# Fitting a minibinder to a bacterial hemerythrin-like domain

How can a small protein grip a helical surface where nonpolar side chains lie among charged ones? It has to cover the greasy patches without stranding the neighboring charges, which give up water when buried. That is the problem posed by this hemerythrin-like domain-containing protein from bacteria. Every structure and binding outcome here is computed, and none is measured.

Target sequence: MKIFEALRKDHDKQRALLKILLETQGESPTRQEYYQQLKDALATHAIAEERYFYAPLMQADETIALSRHGVAEHHQIDKLIAKLDDTEMSSPAWLAAFKQLTEKVEHHLAEEEREFFQMAGKALSEKEKHDLAEEYLAEMGS

Starting minibinder, 93 residues: NEEEEELLELVIELIAKALKTMNMKEVLEERAELFFKILELVRKYRLSKKSQKRFFDAFYDFIRKARRAVKKGEDDDETFEELIEDFEEEARQ

Folding the sequences together gives this model.
Amino acid sequence: MKIFEALRKDHDKQRALLKILLETQGESPTRQEYYQQLKDALATHAIAEERYFYAPLMQADETIALSRHGVAEHHQIDKLIAKLDDTEMSSPAWLAAFKQLTEKVEHHLAEEEREFFQMAGKALSEKEKHDLAEEYLAEMGS
Amino acid sequence: NEEEEELLELVIELIAKALKTMNMKEVLEERAELFFKILELVRKYRLSKKSQKRFFDAFYDFIRKARRAVKKGEDDDETFEELIEDFEEEARQ
């Protein structure tokens, strides 16, 4: 398995969790449980992706801007999560803020899959793609 | 080489100094800004690709340890100081 395939698998998990949460109402046990799962999935993925995807891409002039942009978007997602944590889950404001998070996450994932993976594929060797995937998967499984 | 090692030690000192002005929760909240600071320094001082990789590896080991400590409620000053020392040693390897 190569690094892009490993990242895309976790992206699909995030999309599934976002979809489930958009269909919840109020401060239900379902919303509470899936929101916690989403936060864990987003944080563990972002940290591992920065280490095994964005940081290696920092070493090449042609991909450094891509890496800066991706890490900045992770920060924006973190800030939206903090806003959600500070909002009453049962209020209409929570769902409104969650829709903002959904929009940002989906934009970020689509941008990575349509643009960043292609650019990274030109900068990374086949060995690097394989080795980074092994390291990423080990991190995600720990 | 000897010049590379001196520059590596300087960058380690600069990052560790920044970390010492913070706590574990602040480090986790400002992960992106610390990433950009590391990037700025490793490129400013033209550290080798090997040294840059060591730096980011050490940084993300630090982030992982800090995240675990906060989750367990073990984010005291003594633990934070130990994590910074671990970071310094790992970046130096």

The binder initially presents its second and third helices. Its Phe35, Phe36 and Leu39 lie against a patch that includes target Met58 and Val71, while its Arg31, Arg43, Asp57, Asp61 and Arg64 form salt bridges. Each step mutates the parent sequence, meaning the best design so far, and is compared with it. Mutation names always refer to the binder.

## p.Arg67Tyr

Can p.Arg67Tyr be regarded as beneficial for predicted engagement of the target? Yes, it is beneficial. On the binder's third helix, Arg67 only grazes target Asp40, Ala43, Thr44 and Ile47. Tyrosine hydrogen-bonds to that aspartate and rests against the other three. A rigid ring with a polar tip probably suits this mixed surface better than a flexible, charged chain. The mutation enters the parent sequence.

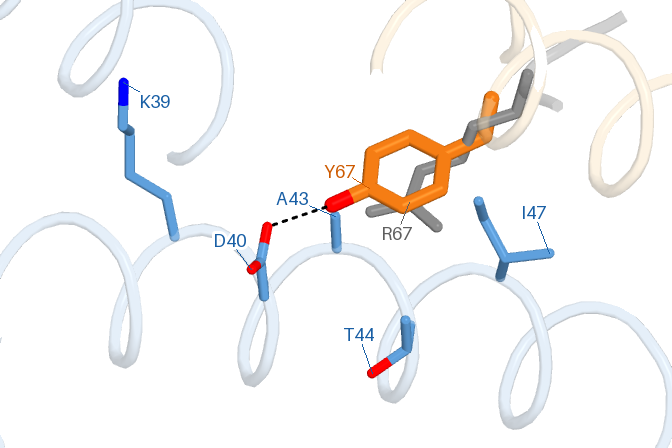
The p.Arg67Tyr site, with the old side chain gray, the new one orange, and target residues including Asp40, Ala43, Thr44 and Ile47 blue. Here and below, any dashes link polar atoms that lie close in one sampled model; the text goes by what most predictions agree on, which may be fewer bonds.

## p.Ile12Val/p.Leu39Gly/p.Asp61Ser

Is this variant predicted to be a stronger or weaker binder than the parent sequence? Stronger. Position 12, on the first helix, has no steady target contact either way. Glycine at 39 gives up leucine's packing against target Met58, Ile64 and Arg68, and serine at 61 gives up a salt bridge to target Arg51.

Meanwhile, binder Phe35 reaches target Tyr54 and binder Lys53 pairs with target Glu135. Smaller side chains may let the helices settle differently, but no single mutation can take the credit. All three are carried forward.

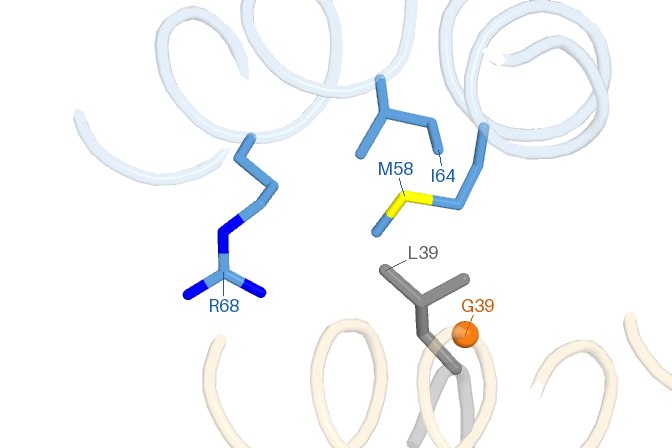
The p.Leu39Gly site with target Met58, Ile64 and Arg68.

## p.Glu40Asp

Does p.Glu40Asp gain or lose affinity for the target? Neither; predicted affinity is essentially unchanged. On the second helix, glutamate has no steady partner, whereas the shorter aspartate forms a salt bridge with target Arg68. The new pair may barely repay the cost of displacing water. The parent sequence stays.

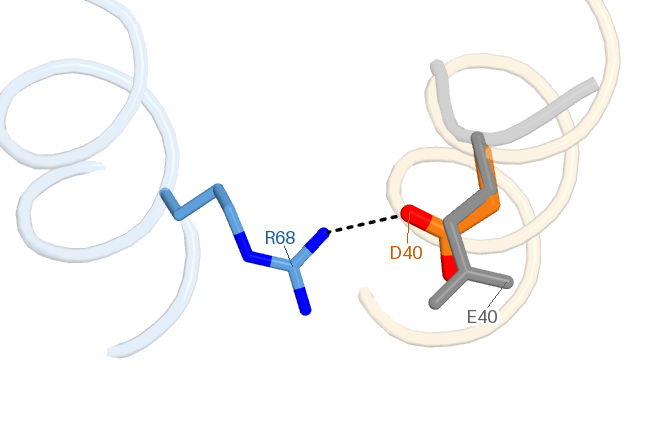
The p.Glu40Asp site with target Arg68.

## p.Gln52Thr

Is p.Gln52Thr expected to help the binder engage the target? No, it is inconsequential. Glutamine and threonine both lean on target Gln59 from the third helix, so the longer side chain appears unnecessary. The mutation is not kept.

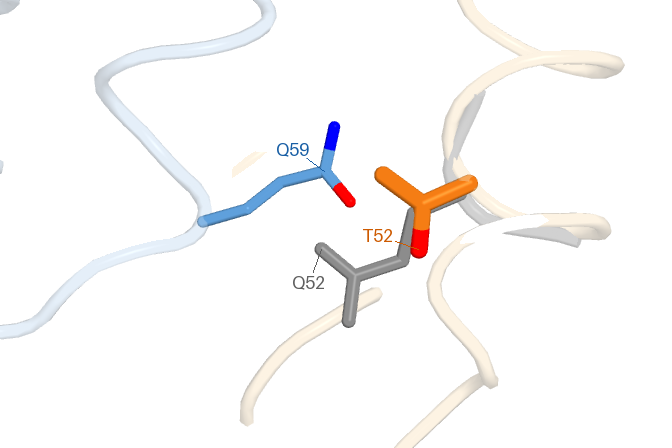
The p.Gln52Thr site with target Gln59.

## p.Glu29Ala

Is the p.Glu29Ala variant modelled as a stronger or weaker binder? Neither, it is about on par with the parent sequence. This second-helix residue hydrogen-bonds to target His75 through its backbone, which alanine does just as glutamate does. The acidic side chain seems dispensable, and the parent is unchanged.

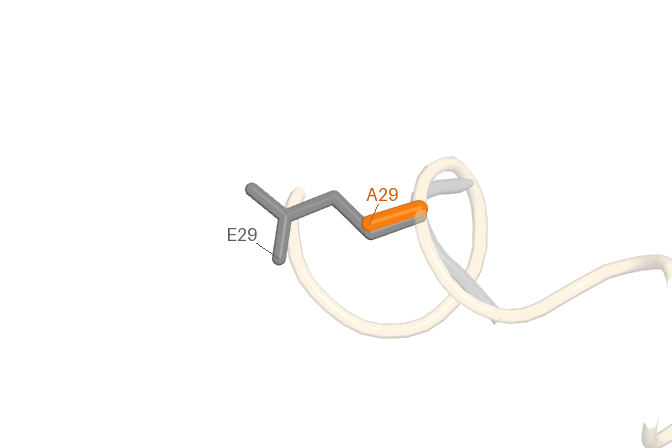
The p.Glu29Ala site, with no target residue near enough to be drawn.

## p.Arg64Lys

Does predicted affinity rise or fall with p.Arg64Lys? Neither; it holds about level. In the parent, Arg64 on the third helix forms a salt bridge with target Glu139 and hydrogen-bonds to the backbone there and at the terminal Ser142. Lysine keeps only packing on Glu139 and a hydrogen bond to Ser142, suggesting that the fuller network adds little. Arginine stays.

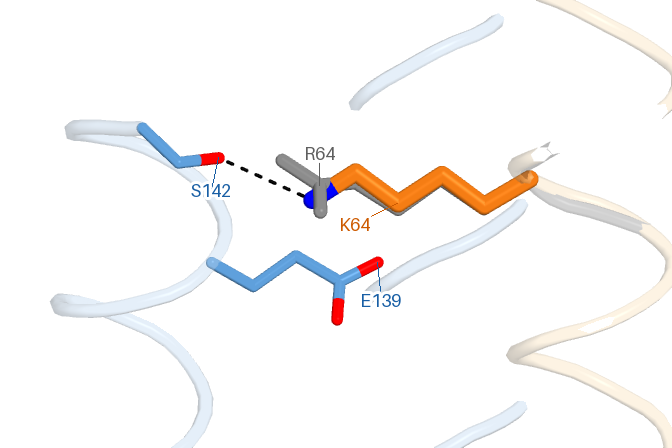
The p.Arg64Lys site with target Glu139 and Ser142.

## p.Lys53Gln

Can p.Lys53Gln be counted as beneficial for predicted binding? No, it makes little difference. Neutral glutamine loses the third helix's salt bridge to target Glu135 and merely brushes target Gln59. That ion pair is apparently expendable, but the parent retains lysine.

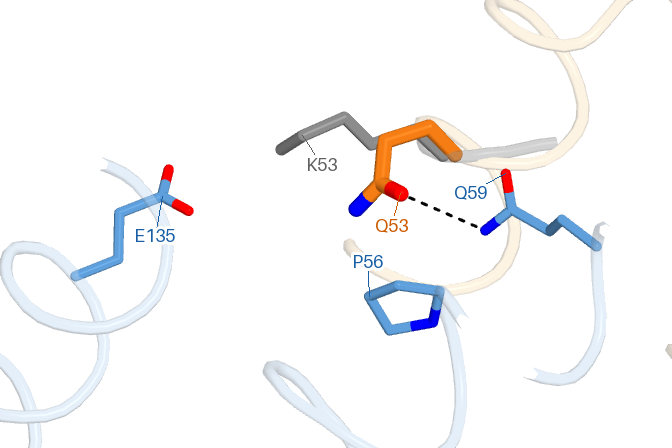
The p.Lys53Gln site with target Pro56, Gln59 and Glu135.

## p.Phe56Tyr

Should p.Phe56Tyr bind more strongly or more weakly than the parent sequence? Neither, the prediction puts them about level. Both rings pack from the third helix onto target Ala55 and Met58. The added hydroxyl finds no hydrogen-bond partner on the target and seems simply tolerated. Phenylalanine remains.

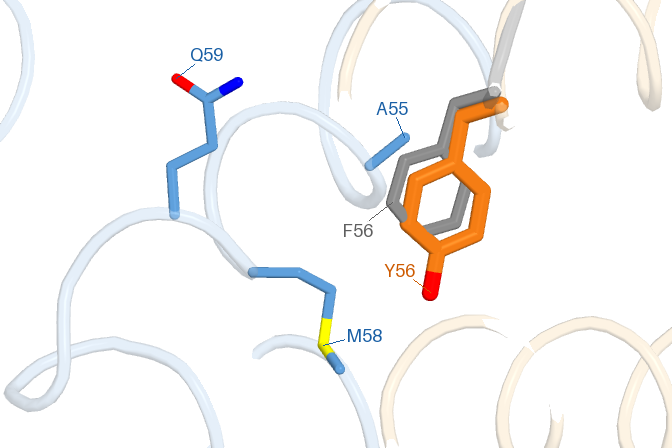
The p.Phe56Tyr site with target Ala55, Met58 and Gln59.

## p.Glu29Ala/p.Phe56Lys/p.Tyr60Trp

Does this combination gain or lose predicted affinity? It loses a great deal. Ala29 preserves the backbone bond to target His75, but Lys56 abandons the phenylalanine's packing on target Ala55 and Met58. Tryptophan at 60 covers target Ile47, Glu50 and Arg51 without tyrosine's hydrogen bond to Glu50. Binder Phe35 also loses target Tyr54 and Val71.

Since p.Glu29Ala is neutral alone, suspicion falls on the two third-helix mutations. Replacing a ring with a charge beside a nonpolar patch could be costly, as could the bulkier tryptophan, and this step cannot separate them. All three are discarded.

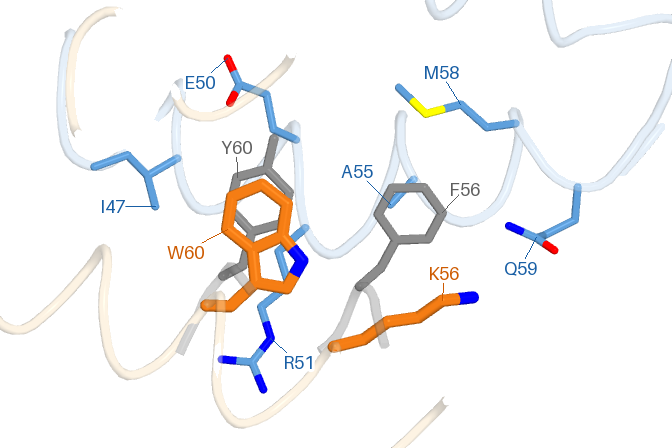
The p.Phe56Lys and p.Tyr60Trp sites with target Ile47, Glu50, Arg51, Ala55, Met58 and Gln59.

## p.Phe35Leu/p.Asp57Glu/p.Arg68His

Are these mutations beneficial for modelled engagement of the target? No, together they are detrimental. Leucine at 35 still meets target Met58 and Val71 but no longer reaches Tyr54 or Ala55. On the third helix, Glu57 loses aspartate's salt bridge to target Arg51, and His68 loses arginine's hydrogen bond to the target's Ser142 backbone. Reduced nonpolar coverage is a plausible cause, though the polar losses may contribute. None is kept.

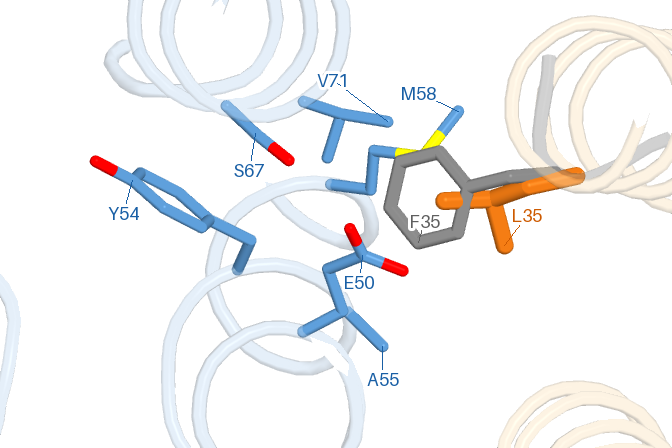
The p.Phe35Leu site with target residues including Tyr54, Ala55, Met58 and Val71.

## p.Met24Leu/p.Val42Lys/p.Gln52Thr

Is this variant predicted to be stronger or weaker than the parent sequence? Neither, it is comparable. On the second helix, position 24 still lacks a steady contact, and Lys42 only skims target Gln59, which valine does not steadily touch. Thr52 packs on Gln59 as glutamine does. The salt bridge from binder Arg43 to target Asp61 disappears without evident penalty. The parent stands.

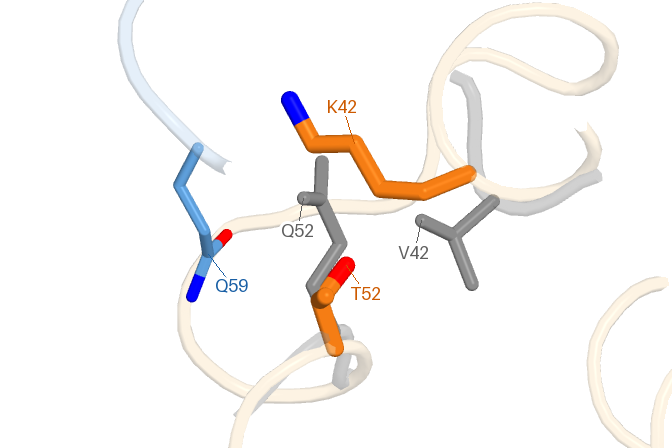
The p.Val42Lys and p.Gln52Thr sites with target Gln59.

## p.Glu6Arg/p.Gln52Thr/p.Glu81Lys

Is affinity gained or lost with these mutations? Neither; the computed result is about the same. The charge reversals lie on the first and fourth helices, with no steady target contact before or after, which probably explains their lack of effect. Thr52 again preserves the contact with target Gln59. Nothing is carried forward.

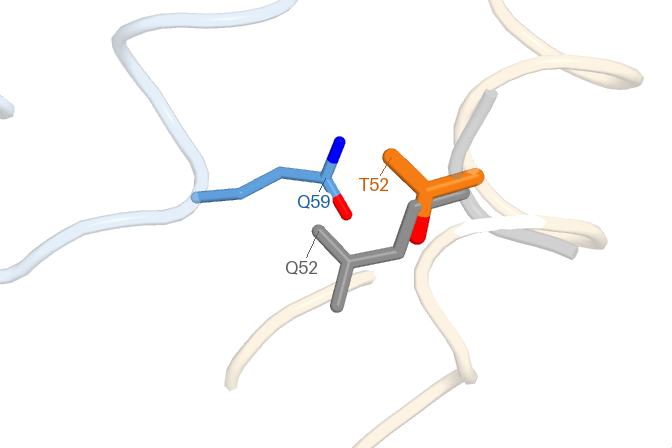
The p.Gln52Thr site with target Gln59.

## p.Phe35Lys

Can p.Phe35Lys be regarded as beneficial for predicted engagement? No, it is detrimental. Lysine reaches from the second helix to target Met58 and Val71 and adds a hydrogen bond to Ser67, but it gives up the ring's contacts with Tyr54 and Ala55. Leucine loses the same contacts in the earlier combination, suggesting that this patch needs a broad side chain. Placing a charge here may add to the cost. Phenylalanine stays.

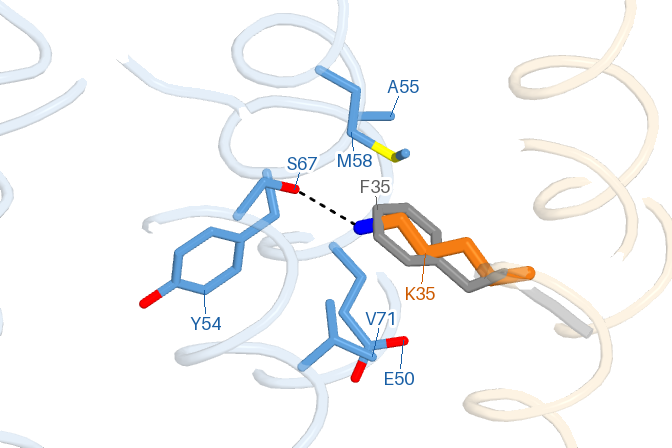
The p.Phe35Lys site with target residues including Tyr54, Ala55, Met58, Ser67 and Val71.

## p.Lys53Leu

Is p.Lys53Leu expected to make a stronger or weaker binder? Neither, it roughly matches the parent sequence. Leucine exchanges the salt bridge to target Glu135 for packing on target Gln59. With charged, polar and nonpolar residues all faring alike, position 53 looks permissive. The parent keeps lysine.

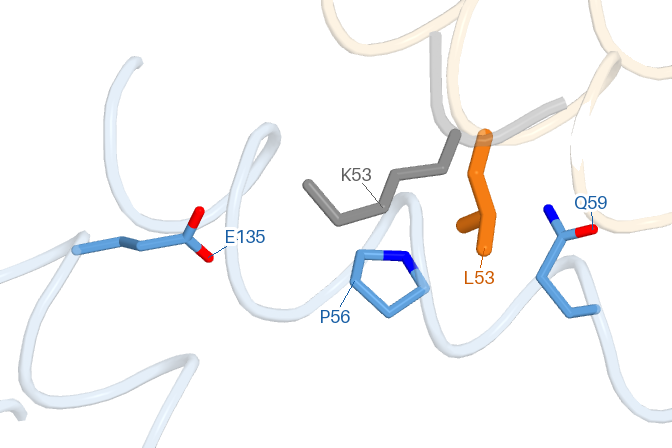
The p.Lys53Leu site with target Pro56, Gln59 and Glu135.

## p.Arg64Met

Does p.Arg64Met gain or lose modelled affinity? Neither; it is much the same. Methionine leaves target Glu139 and Ser142 and lies on target Thr44 and Ile47 instead. New packing may offset the lost polar bonds, although the lysine result already suggests that those are worth little. The mutation is not adopted.

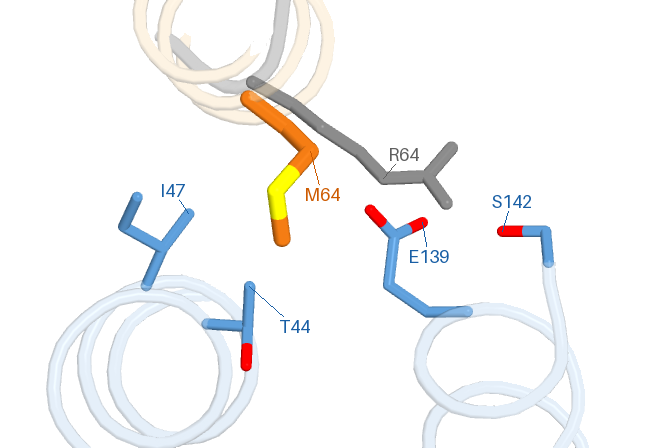
The p.Arg64Met site with target Thr44, Ile47, Glu139 and Ser142.

## p.Arg43Phe

Does p.Arg43Phe benefit predicted engagement of the target? No, it is strongly detrimental. On the second helix, arginine pairs with target Asp61 and packs on target Ile64. Phenylalanine instead sits on target Ala55, Met58 and Gln59, while binder Phe35 loses target Tyr54 and binder Phe36 loses target Ala72.

The missing salt bridge is unlikely to be the whole explanation, since an earlier variant loses it harmlessly. The new ring may draw the binder into a poorer position. Arginine is retained.

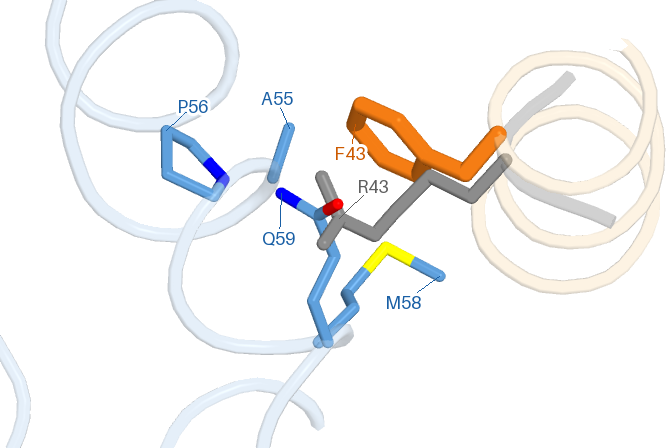
The p.Arg43Phe site, with the old binder laid onto the new pose, beside target Ala55, Pro56, Met58 and Gln59.

## p.Glu40Asp/p.Arg43Lys/p.Ile63Met

Is this variant a stronger or weaker binder in the prediction? Neither, it is about on par with the parent sequence. Binder Asp40 again pairs with target Arg68. Lys43 keeps the salt bridge to target Asp61 but not the packing on target Ile64, and Met63 on the third helix has only a glancing contact with target Ile47, where isoleucine packs. These conservative changes seem tolerated together, and the parent is unchanged.

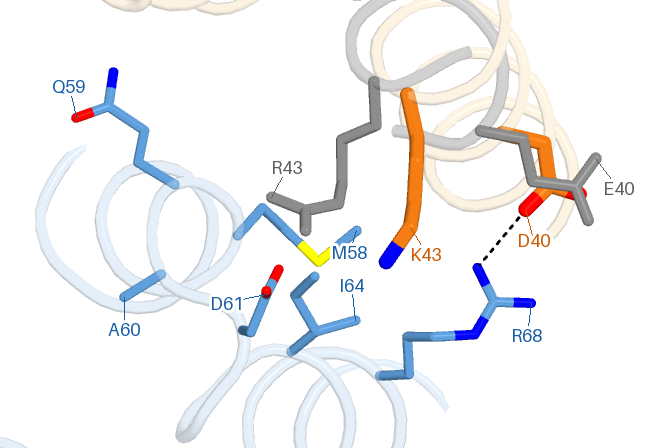
The p.Glu40Asp and p.Arg43Lys sites with target residues including Asp61, Ile64 and Arg68.

## p.Ile12Val/p.Leu39Gly/p.Asp61Ser/p.Arg67Tyr

The best design overall carries these four mutations from the first two steps. It is predicted to bind far better than the starting design, with a confidently modelled interface.

Final sequence: NEEEEELLELVVELIAKALKTMNMKEVLEERAELFFKIGELVRKYRLSKKSQKRFFDAFYSFIRKAYRAVKKGEDDDETFEELIEDFEEEARQ

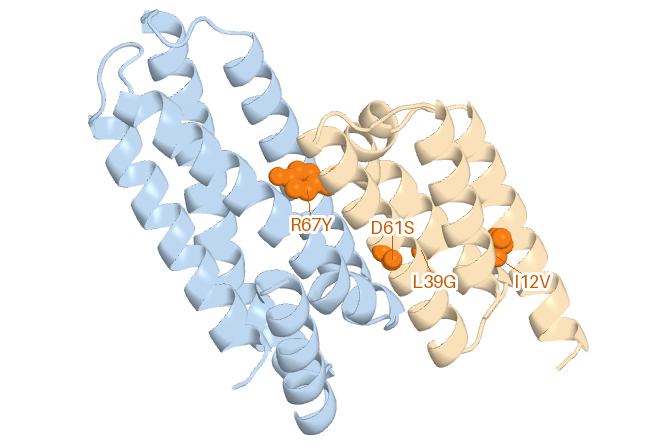
The whole final complex, with the target pale blue, the binder pale orange, and side chains that differ from the start as orange spheres.

What, then, does this target want from a binder? The predictions favor aromatic coverage of its nonpolar patches. Binder Phe35 spans target Tyr54, Ala55, Met58 and Val71, with binder Phe36 alongside, and position 56 accepts phenylalanine or tyrosine. Tyrosine at 67 combines packing with a hydrogen bond to target Asp40, and is the only mutation shown to help on its own. Binder Tyr60 plays a similar role at target Glu50, though it is never tested alone.

Around these rings, the predictions favor a long, basic side chain at 43, facing target Asp61, and small residues at 39 and 61, whose benefit is seen only together with valine at 12. Binder positions 29, 40, 52, 53 and 64 tolerate the substitutions tried, and an extra salt bridge does not by itself bring a predicted gain. The changes to avoid are giving up the ring at 35, introducing phenylalanine at 43, and combining lysine at 56 with tryptophan at 60.